Designing a nanobody against a HepT-like ribonuclease domain

The target was a HepT-like ribonuclease domain-containing protein from Mycoplasmopsis.

Target sequence: MKYIYKNKEIQDLMDQIHFWTGSIIHCIQKLEYKLALLVSVNKISYWYKKNKNYIEHKQLMIKAEQKAEKELSKLNHESFGRLVNQANQIKILNHNETKELMYIVEFRNKLVHQYFKKLIFSMEDKNIKNILQSDLITFKNIFDISRQWYLNLKQKWIFYAMQYEENIKNN

Starting nanobody, numbered sequentially along the chain: QVQLQESGGGLVQPGGSLRLSCAASGSISSLAIFGWYRQPPGKQREWVATILGYSYTNYADSVKGRFAISRDNAKNTVYLQMNDLKPEDTAVYYCNANTLGSHSWGQGTQVTVSS

Folding the sequences together gives this model.
Amino acid sequence: MKYIYKNKEIQDLMDQIHFWTGSIIHCIQKLEYKLALLVSVNKISYWYKKNKNYIEHKQLMIKAEQKAEKELSKLNHESFGRLVNQANQIKILNHNETKELMYIVEFRNKLVHQYFKKLIFSMEDKNIKNILQSDLITFKNIFDISRQWYLNLKQKWIFYAMQYEENIKNN
Amino acid sequence: QVQLQESGGGLVQPGGSLRLSCAASGSISSLAIFGWYRQPPGKQREWVATILGYSYTNYADSVKGRFAISRDNAKNTVYLQMNDLKPEDTAVYYCNANTLGSHSWGQGTQVTVSS
Repeated sequence: MKYIYKNKEIQDLMDQIHFWTGSIIHCIQKLEYKLALLVSVNKISYWYKKNKNYIEHKQLMIKAEQKAEKELSKLNHESFGRLVNQANQIKILNHNETKELMYIVEFRNKLVHQYFKKLIFSMEDKNIKNILQSDLITFKNIFDISRQWYLNLKQKWIFYAMQYEENIKNN
Repeated sequence: QVQLQESGGGLVQPGGSLRLSCAASGSISSLAIFGWYRQPPGKQREWVATILGYSYTNYADSVKGRFAISRDNAKNTVYLQMNDLKPEDTAVYYCNANTLGSHSWGQGTQVTVSS
């Protein structure tokens, strides 16, 4: 629905809110996918180490690839919150990192399920301009923290990928 | 609802420092995002700093490198350390708590930077 707002200033603020909502959701989905990859690789690396002395190398690599594909498919159907908790359980995330990512999970849930419903009533508020300006600052900051976490997980991925390749070469 | 009480404002010379405190009470959400805003004389309220989550901070360009926002979760208190103060930092400073669809503001504390 194209909005007919009381004036151009409120229209411009709502356009920005819509833009940053899309940017936040996109960034969080990329973050979720990267975390699933990290969890998958870690579980397969552990399995590989336990089985390398009992399975022929060629067969071991085939089984490792099959397990990685199965695990990633499974993890892509998990909720973001459950994925964060799994990552903590296998020590990919420490306690503070888990709390920071759970904060992002809770924010996404409120954005998706509550924010725009509440905004229907806030549009009648005399202070709607100040409300939207404060929300916009919040959205920009949530995007920034989510993007920084995406980069942080990308660095963790590179680290684990390099460790996995080194372990294979030394066998 | 969250109630906010600012303190620590005052008169200071240019180059000086002040530490503002914002005590939060009531039902405080773990999702709450705290910020500092200021309103200079005759001007609109402007954003100064935000702290979200446990360690993420962000600042307006005009205060970056001089101001630091922090949070003590045990005391439910948010701080703004203001260093190298300039006359243009003169304003009423407000604390804000934002929980998406719920906003709380303090009553403000005056900061005056004057020789």

All structures, and all judgments of whether binding rose, fell or held steady, were computed rather than measured.

Trial 1. Mutating the binder from L to K at position 31 and Y to V at position 56 was predicted to impair binding. In CDR1, L31 had lain against the target's Y103, E106, F107 and K110, while Y56 in CDR2 had covered the target's E100, I145 and W149. The variant could not be placed reliably. Adding charge beside aromatic rings and shrinking Y56 were both plausible costs.

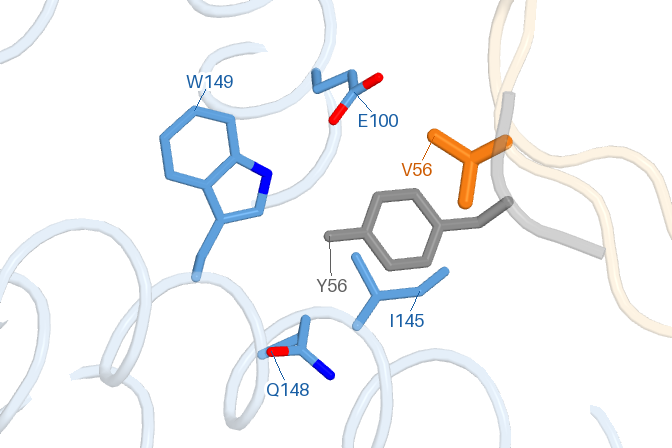
Y to V at position 56 near target E100, I145 and W149, with the old side chain gray, the new one orange and target residues blue. Here and below, any dashes link polar atoms that lie close in one sampled model; some don't hold up in repeat predictions, and the text doesn't count them.

Trial 2. L to Y at position 31, with Y to N at position 56, was predicted to be harmful. No dependable pose emerged. Tyrosine may have been too bulky for leucine's place beside the target's Y103 and F107, and asparagine offered little nonpolar surface to the target's I145.

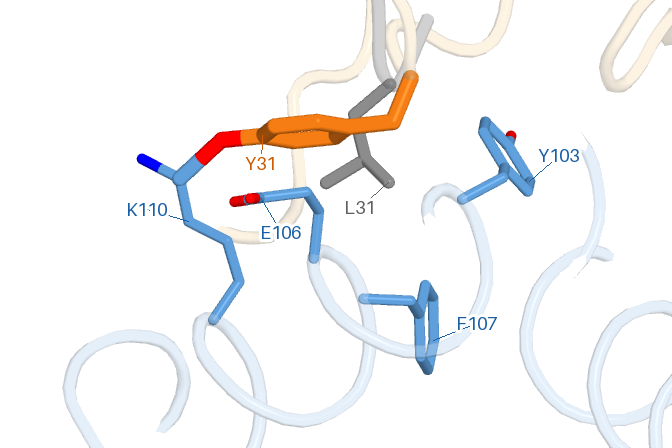
L to Y at position 31, beside target Y103, E106, F107 and K110.

Trial 3. T to R at position 50 and N to H at position 96 were predicted to impair binding severely. The binder's T50 had hydrogen-bonded to the target's N141, and its N96 had only grazed the target's S134. Both replacements were larger, so crowding was possible, but the pose was too uncertain to tell.

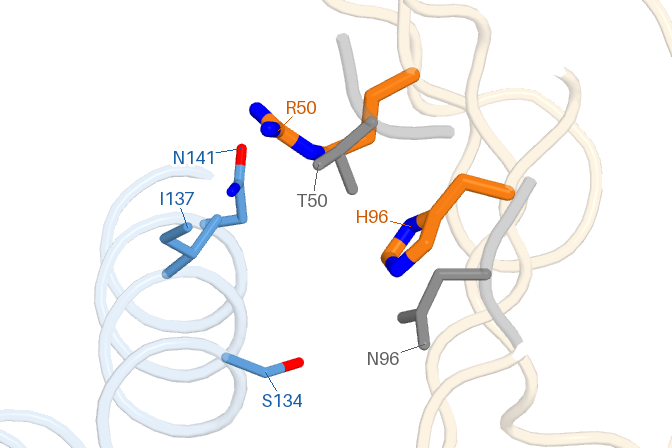
T to R at position 50 and N to H at position 96, near target S134, I137 and N141.

Trial 4. Changing S to F at position 30 and Y to R at position 54 was predicted to be very harmful, and left no reliable pose. Phenylalanine could not reproduce the hydrogen bond from the binder's S30 to the target's E106. Arginine may also have been repelled by the target's K99, against which the binder's Y54 had rested.

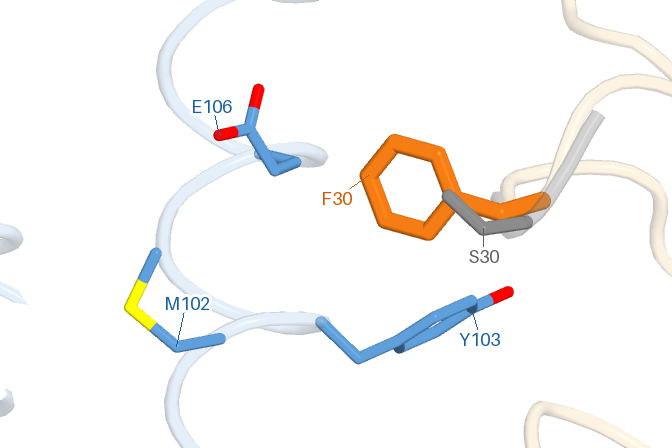
S to F at position 30, near target M102, Y103 and E106.

Trial 5. The mutations were S to H at position 30, T to N at 50, Y to V at 56 and G to M at 101. Together they were predicted to impair binding. The binder's H30 lost the bond to the target's E106, and V56 retained only the target's I145. Binder N50 still bonded to target N141, and binder M101 reached target Q114 and K118, apparently without offsetting the losses.

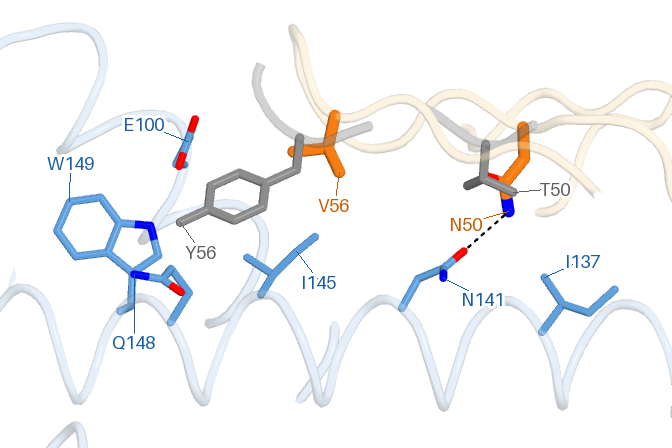
Y to V at position 56 and T to N at position 50, near target E100, N141, I145 and W149.

Trial 6. L to I at position 52 and G to A at position 101 were predicted to improve binding, and this variant became the current lead. The binder's I52 kept leucine's target partners, Y103, N141, I142 and I145. In CDR3, G101 had scarcely reached the target, whereas A101 nestled against target Y115, K118 and L119 and made backbone hydrogen bonds to target S122 and D135. Binder T99 gained backbone bonds to target K110 and K118, as did binder L100 to K118. Alanine may have steadied the loop, although it was not tested alone.

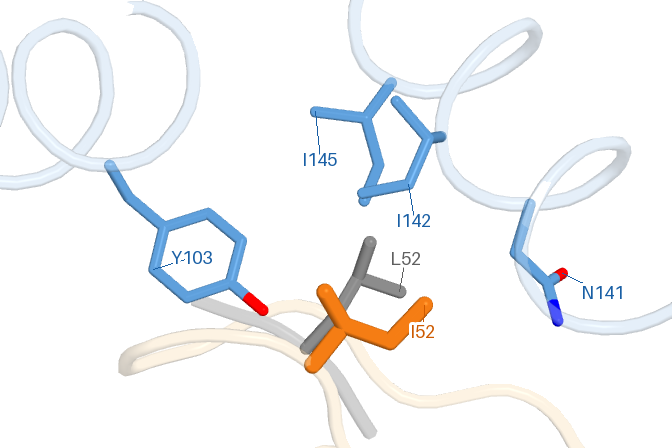
L to I at position 52, among target Y103, N141, I142 and I145.

Trial 7. Replacing S with A at position 55 and Y with N at position 56 was predicted to be harmful. Alanine lacked the hydroxyl through which the binder's S55 had bonded to the target's E100. Binder N56 still touched target I145, but binder L31 and Y54 lost target F107 and K99, respectively. New bonds from binder H103 to target I131 and S134 seemingly did not compensate.

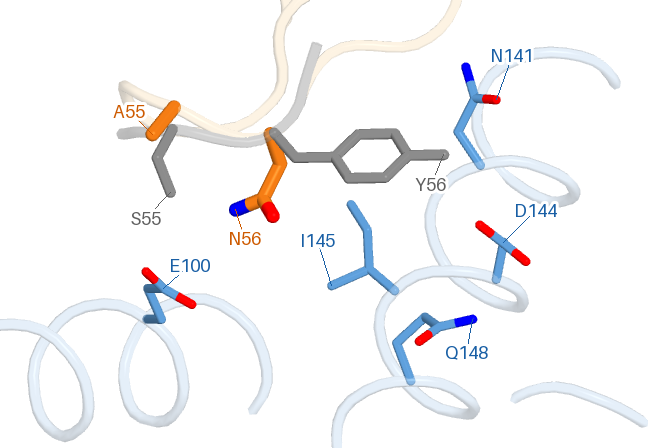
Y to N at position 56 and S to A at position 55, near target E100, N141, D144 and I145.

Trial 8. N to M at position 58, combined with L to F at position 100, was predicted to impair binding greatly. The variant had no trustworthy pose. Methionine gave up the amide with which the binder's N58 had bonded to the target's N141. The binder's L100 had sat among target F107, K110, Y115, T138 and F139, where a rigid ring may not have fitted.

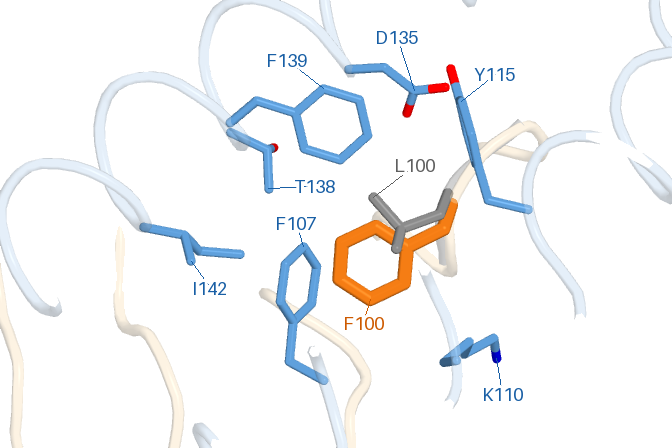
L to F at position 100, among target F107, K110, Y115, T138 and F139.

Trial 9. I to N at position 52 and N to T at position 98 were predicted to do substantial harm, with no convincing placement of the binder. Asparagine introduced a polar group where the binder's I52 had met target Y103, I142 and I145. Threonine was perhaps too short to preserve the hydrogen bonds from binder N98 to target S134 and T138.

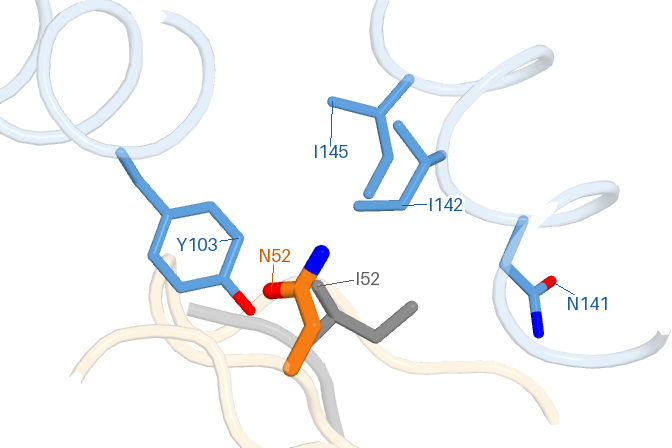
I to N at position 52, with the variant laid onto the earlier pose beside target Y103, N141, I142 and I145.

Trial 10. This trial combined A to N at position 32, G to M at 53, T to L at 99 and H to N at 103. The set was predicted to be helpful and was carried forward in the current lead. Where glycine had offered almost nothing, the binder's M53 lay against target E100, Y103 and I145. Binder N103 exchanged histidine's contacts with target N130 and I131 for a hydrogen bond to target S134. Binder L99 kept the backbone bond to target K118 but not K110, and binder N32, like alanine, only brushed target Y103. The added nonpolar contact and new bond may both have contributed.

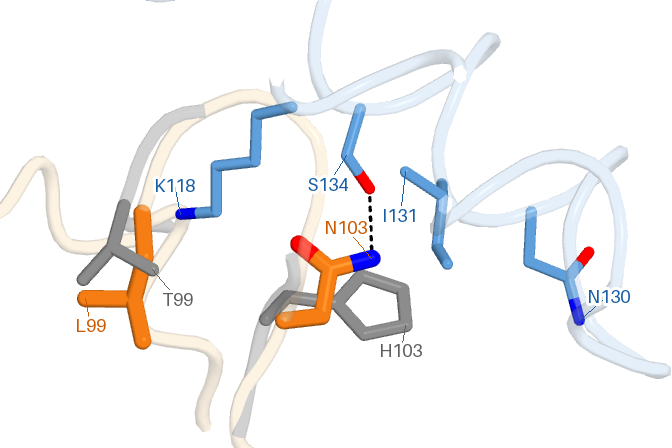
H to N at position 103 and T to L at position 99, near target K118, N130, I131 and S134.

Trial 11. I to V at position 33 and I back to L at position 52 were predicted to be harmless but no improvement, so the current lead was retained. The binder's smaller V33 loosened the contact with target T138, while L52 met the same target residues as isoleucine. Either aliphatic isomer appeared to suit this largely hydrophobic patch.

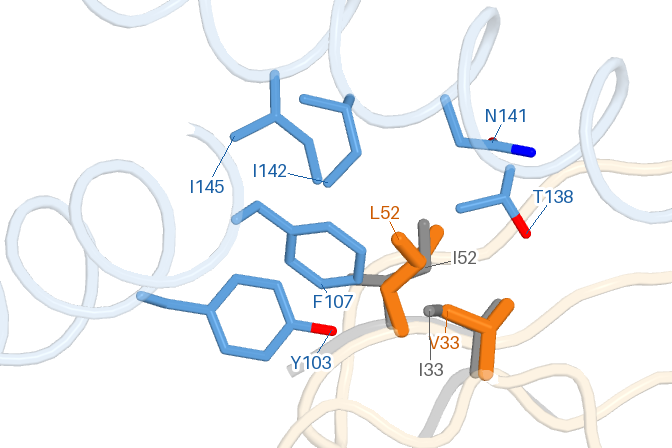
I to L at position 52 and I to V at position 33, near target Y103, T138, I142 and I145.

Trial 12. I to Y at position 33 and Y to L at position 56 were predicted to impair binding sharply. In the current lead, the binder's Y56 had contacted target N141 and I145 and hydrogen-bonded to target D144. Leucine touched target E100 and I145 but could not make that bond. Binder Y33 still met target T138, yet binder L31 lost target Y103, E106 and K110, suggesting that the larger ring may have displaced CDR1.

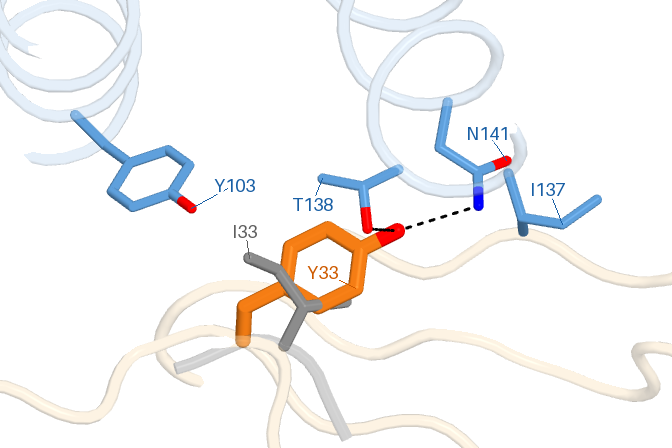
I to Y at position 33, near target Y103, I137, T138 and N141.

Trial 13. CDR3 was mutated from N to Q at position 96, L to I at 100, A to L at 101 and S to F at 102. The combination was predicted to be highly harmful. Binder Q96 gained a bond to target S134, but the loop shifted. Binder L101 took over target F107, K110 and Y115 and lacked alanine's bonds to target S122 and D135, while binder I100 moved toward target Y103 and E106, which binder L31 partly vacated. Binder F102 lost serine's bond to target K118. The loop's original fit probably could not accommodate the added bulk.

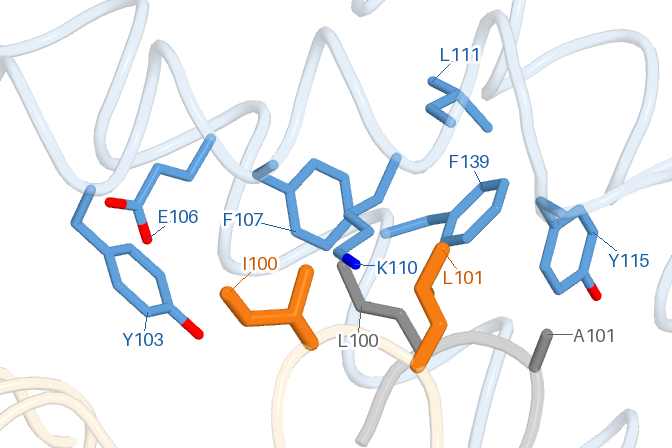
A to L at position 101 and L to I at position 100, with the old binder laid onto the new pose near target Y103, F107, K110 and Y115.

Trial 14. S to D at position 29 and S to T at position 55 were predicted to improve binding, and both entered the current lead. Neither position touched the target consistently before or after, and binder L31 lost its contact with target E106. The contacts did not explain the gain.

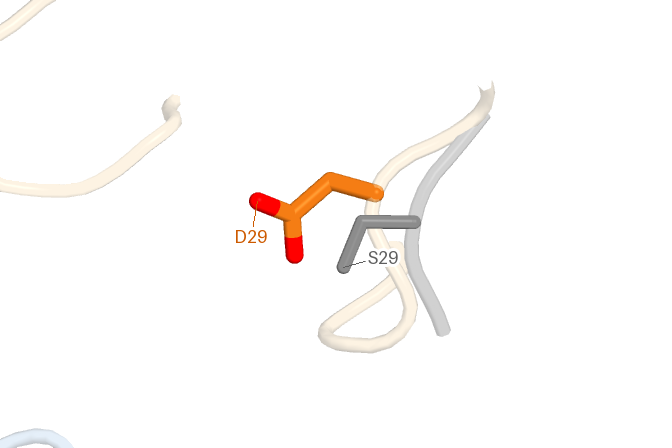
S to D at position 29, with no target residue close enough to be drawn.

Trial 15. S to P at position 30, L to N at 31, Y to F at 56 and N to L at 98 were together predicted to impair binding heavily. No credible pose remained. The mutations removed the groups that had hydrogen-bonded binder S30 to target E106, binder Y56 to target N141 and D144, and binder N98 to target D135 and T138. They also made position 31 polar beside the target's aromatic rings. Any of these changes could have mattered.

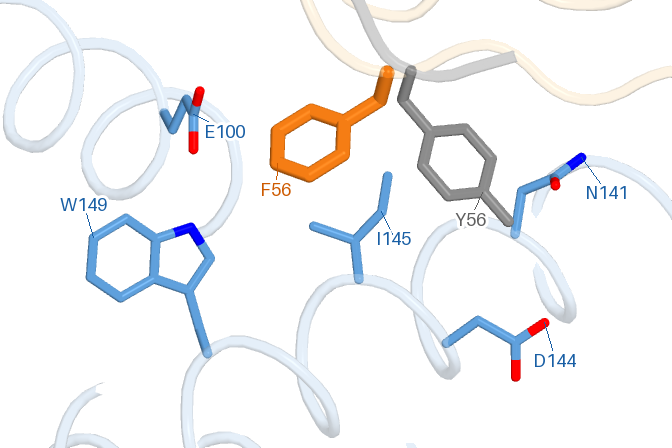
Y to F at position 56, near target E100, N141, D144 and I145.

The best design came from trial 14 and carried the mutations of trials 6, 10 and 14. It had a confidently modelled interface and was predicted to bind far better than the starting nanobody.

Final sequence: QVQLQESGGGLVQPGGSLRLSCAASGSIDSLNIFGWYRQPPGKQREWVATIIMYTYTNYADSVKGRFAISRDNAKNTVYLQMNDLKPEDTAVYYCNANLLASNSWGQGTQVTVSS

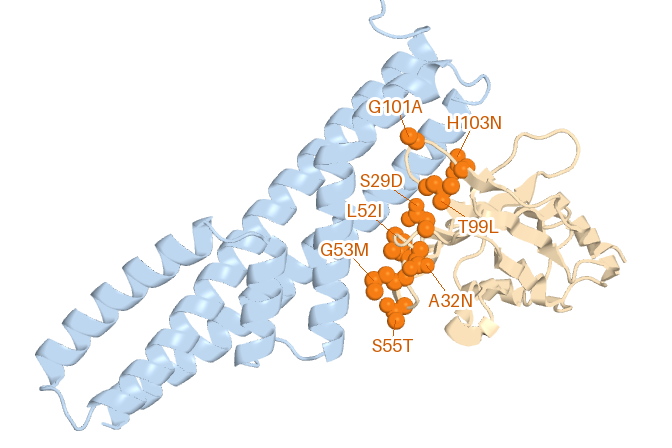
The final complex, with the target pale blue, the binder pale orange and side chains that differ from the start shown as orange spheres.

On this helical target surface, the predictions favored aliphatic side chains against the nonpolar patches: binder L31 and L100 at target Y103, F107 and Y115, and isoleucine or leucine at binder position 52, beside M53, at target Y103, I142 and I145. In the framework, binder Y37 and W47 covered target I137. A small residue at binder position 101 accompanied CDR3 backbone bonds to target K118, S122 and D135.

The favored designs also kept hydrogen-bonding side chains: binder S30 for target E106, Y56 for target N141 and D144, N58 for target N141, N98 for target D135 and T138, S102 for target K118, and N103 for target S134. Every variant that replaced binder Y56 was predicted to bind less well. The predictions also disfavored polar or charged residues at binder positions 31 and 52, aromatic rings at 30, 31, 33 and 100, and large side chains at 101. Because mutations were always tested in combination, each of these preferences remains an inference.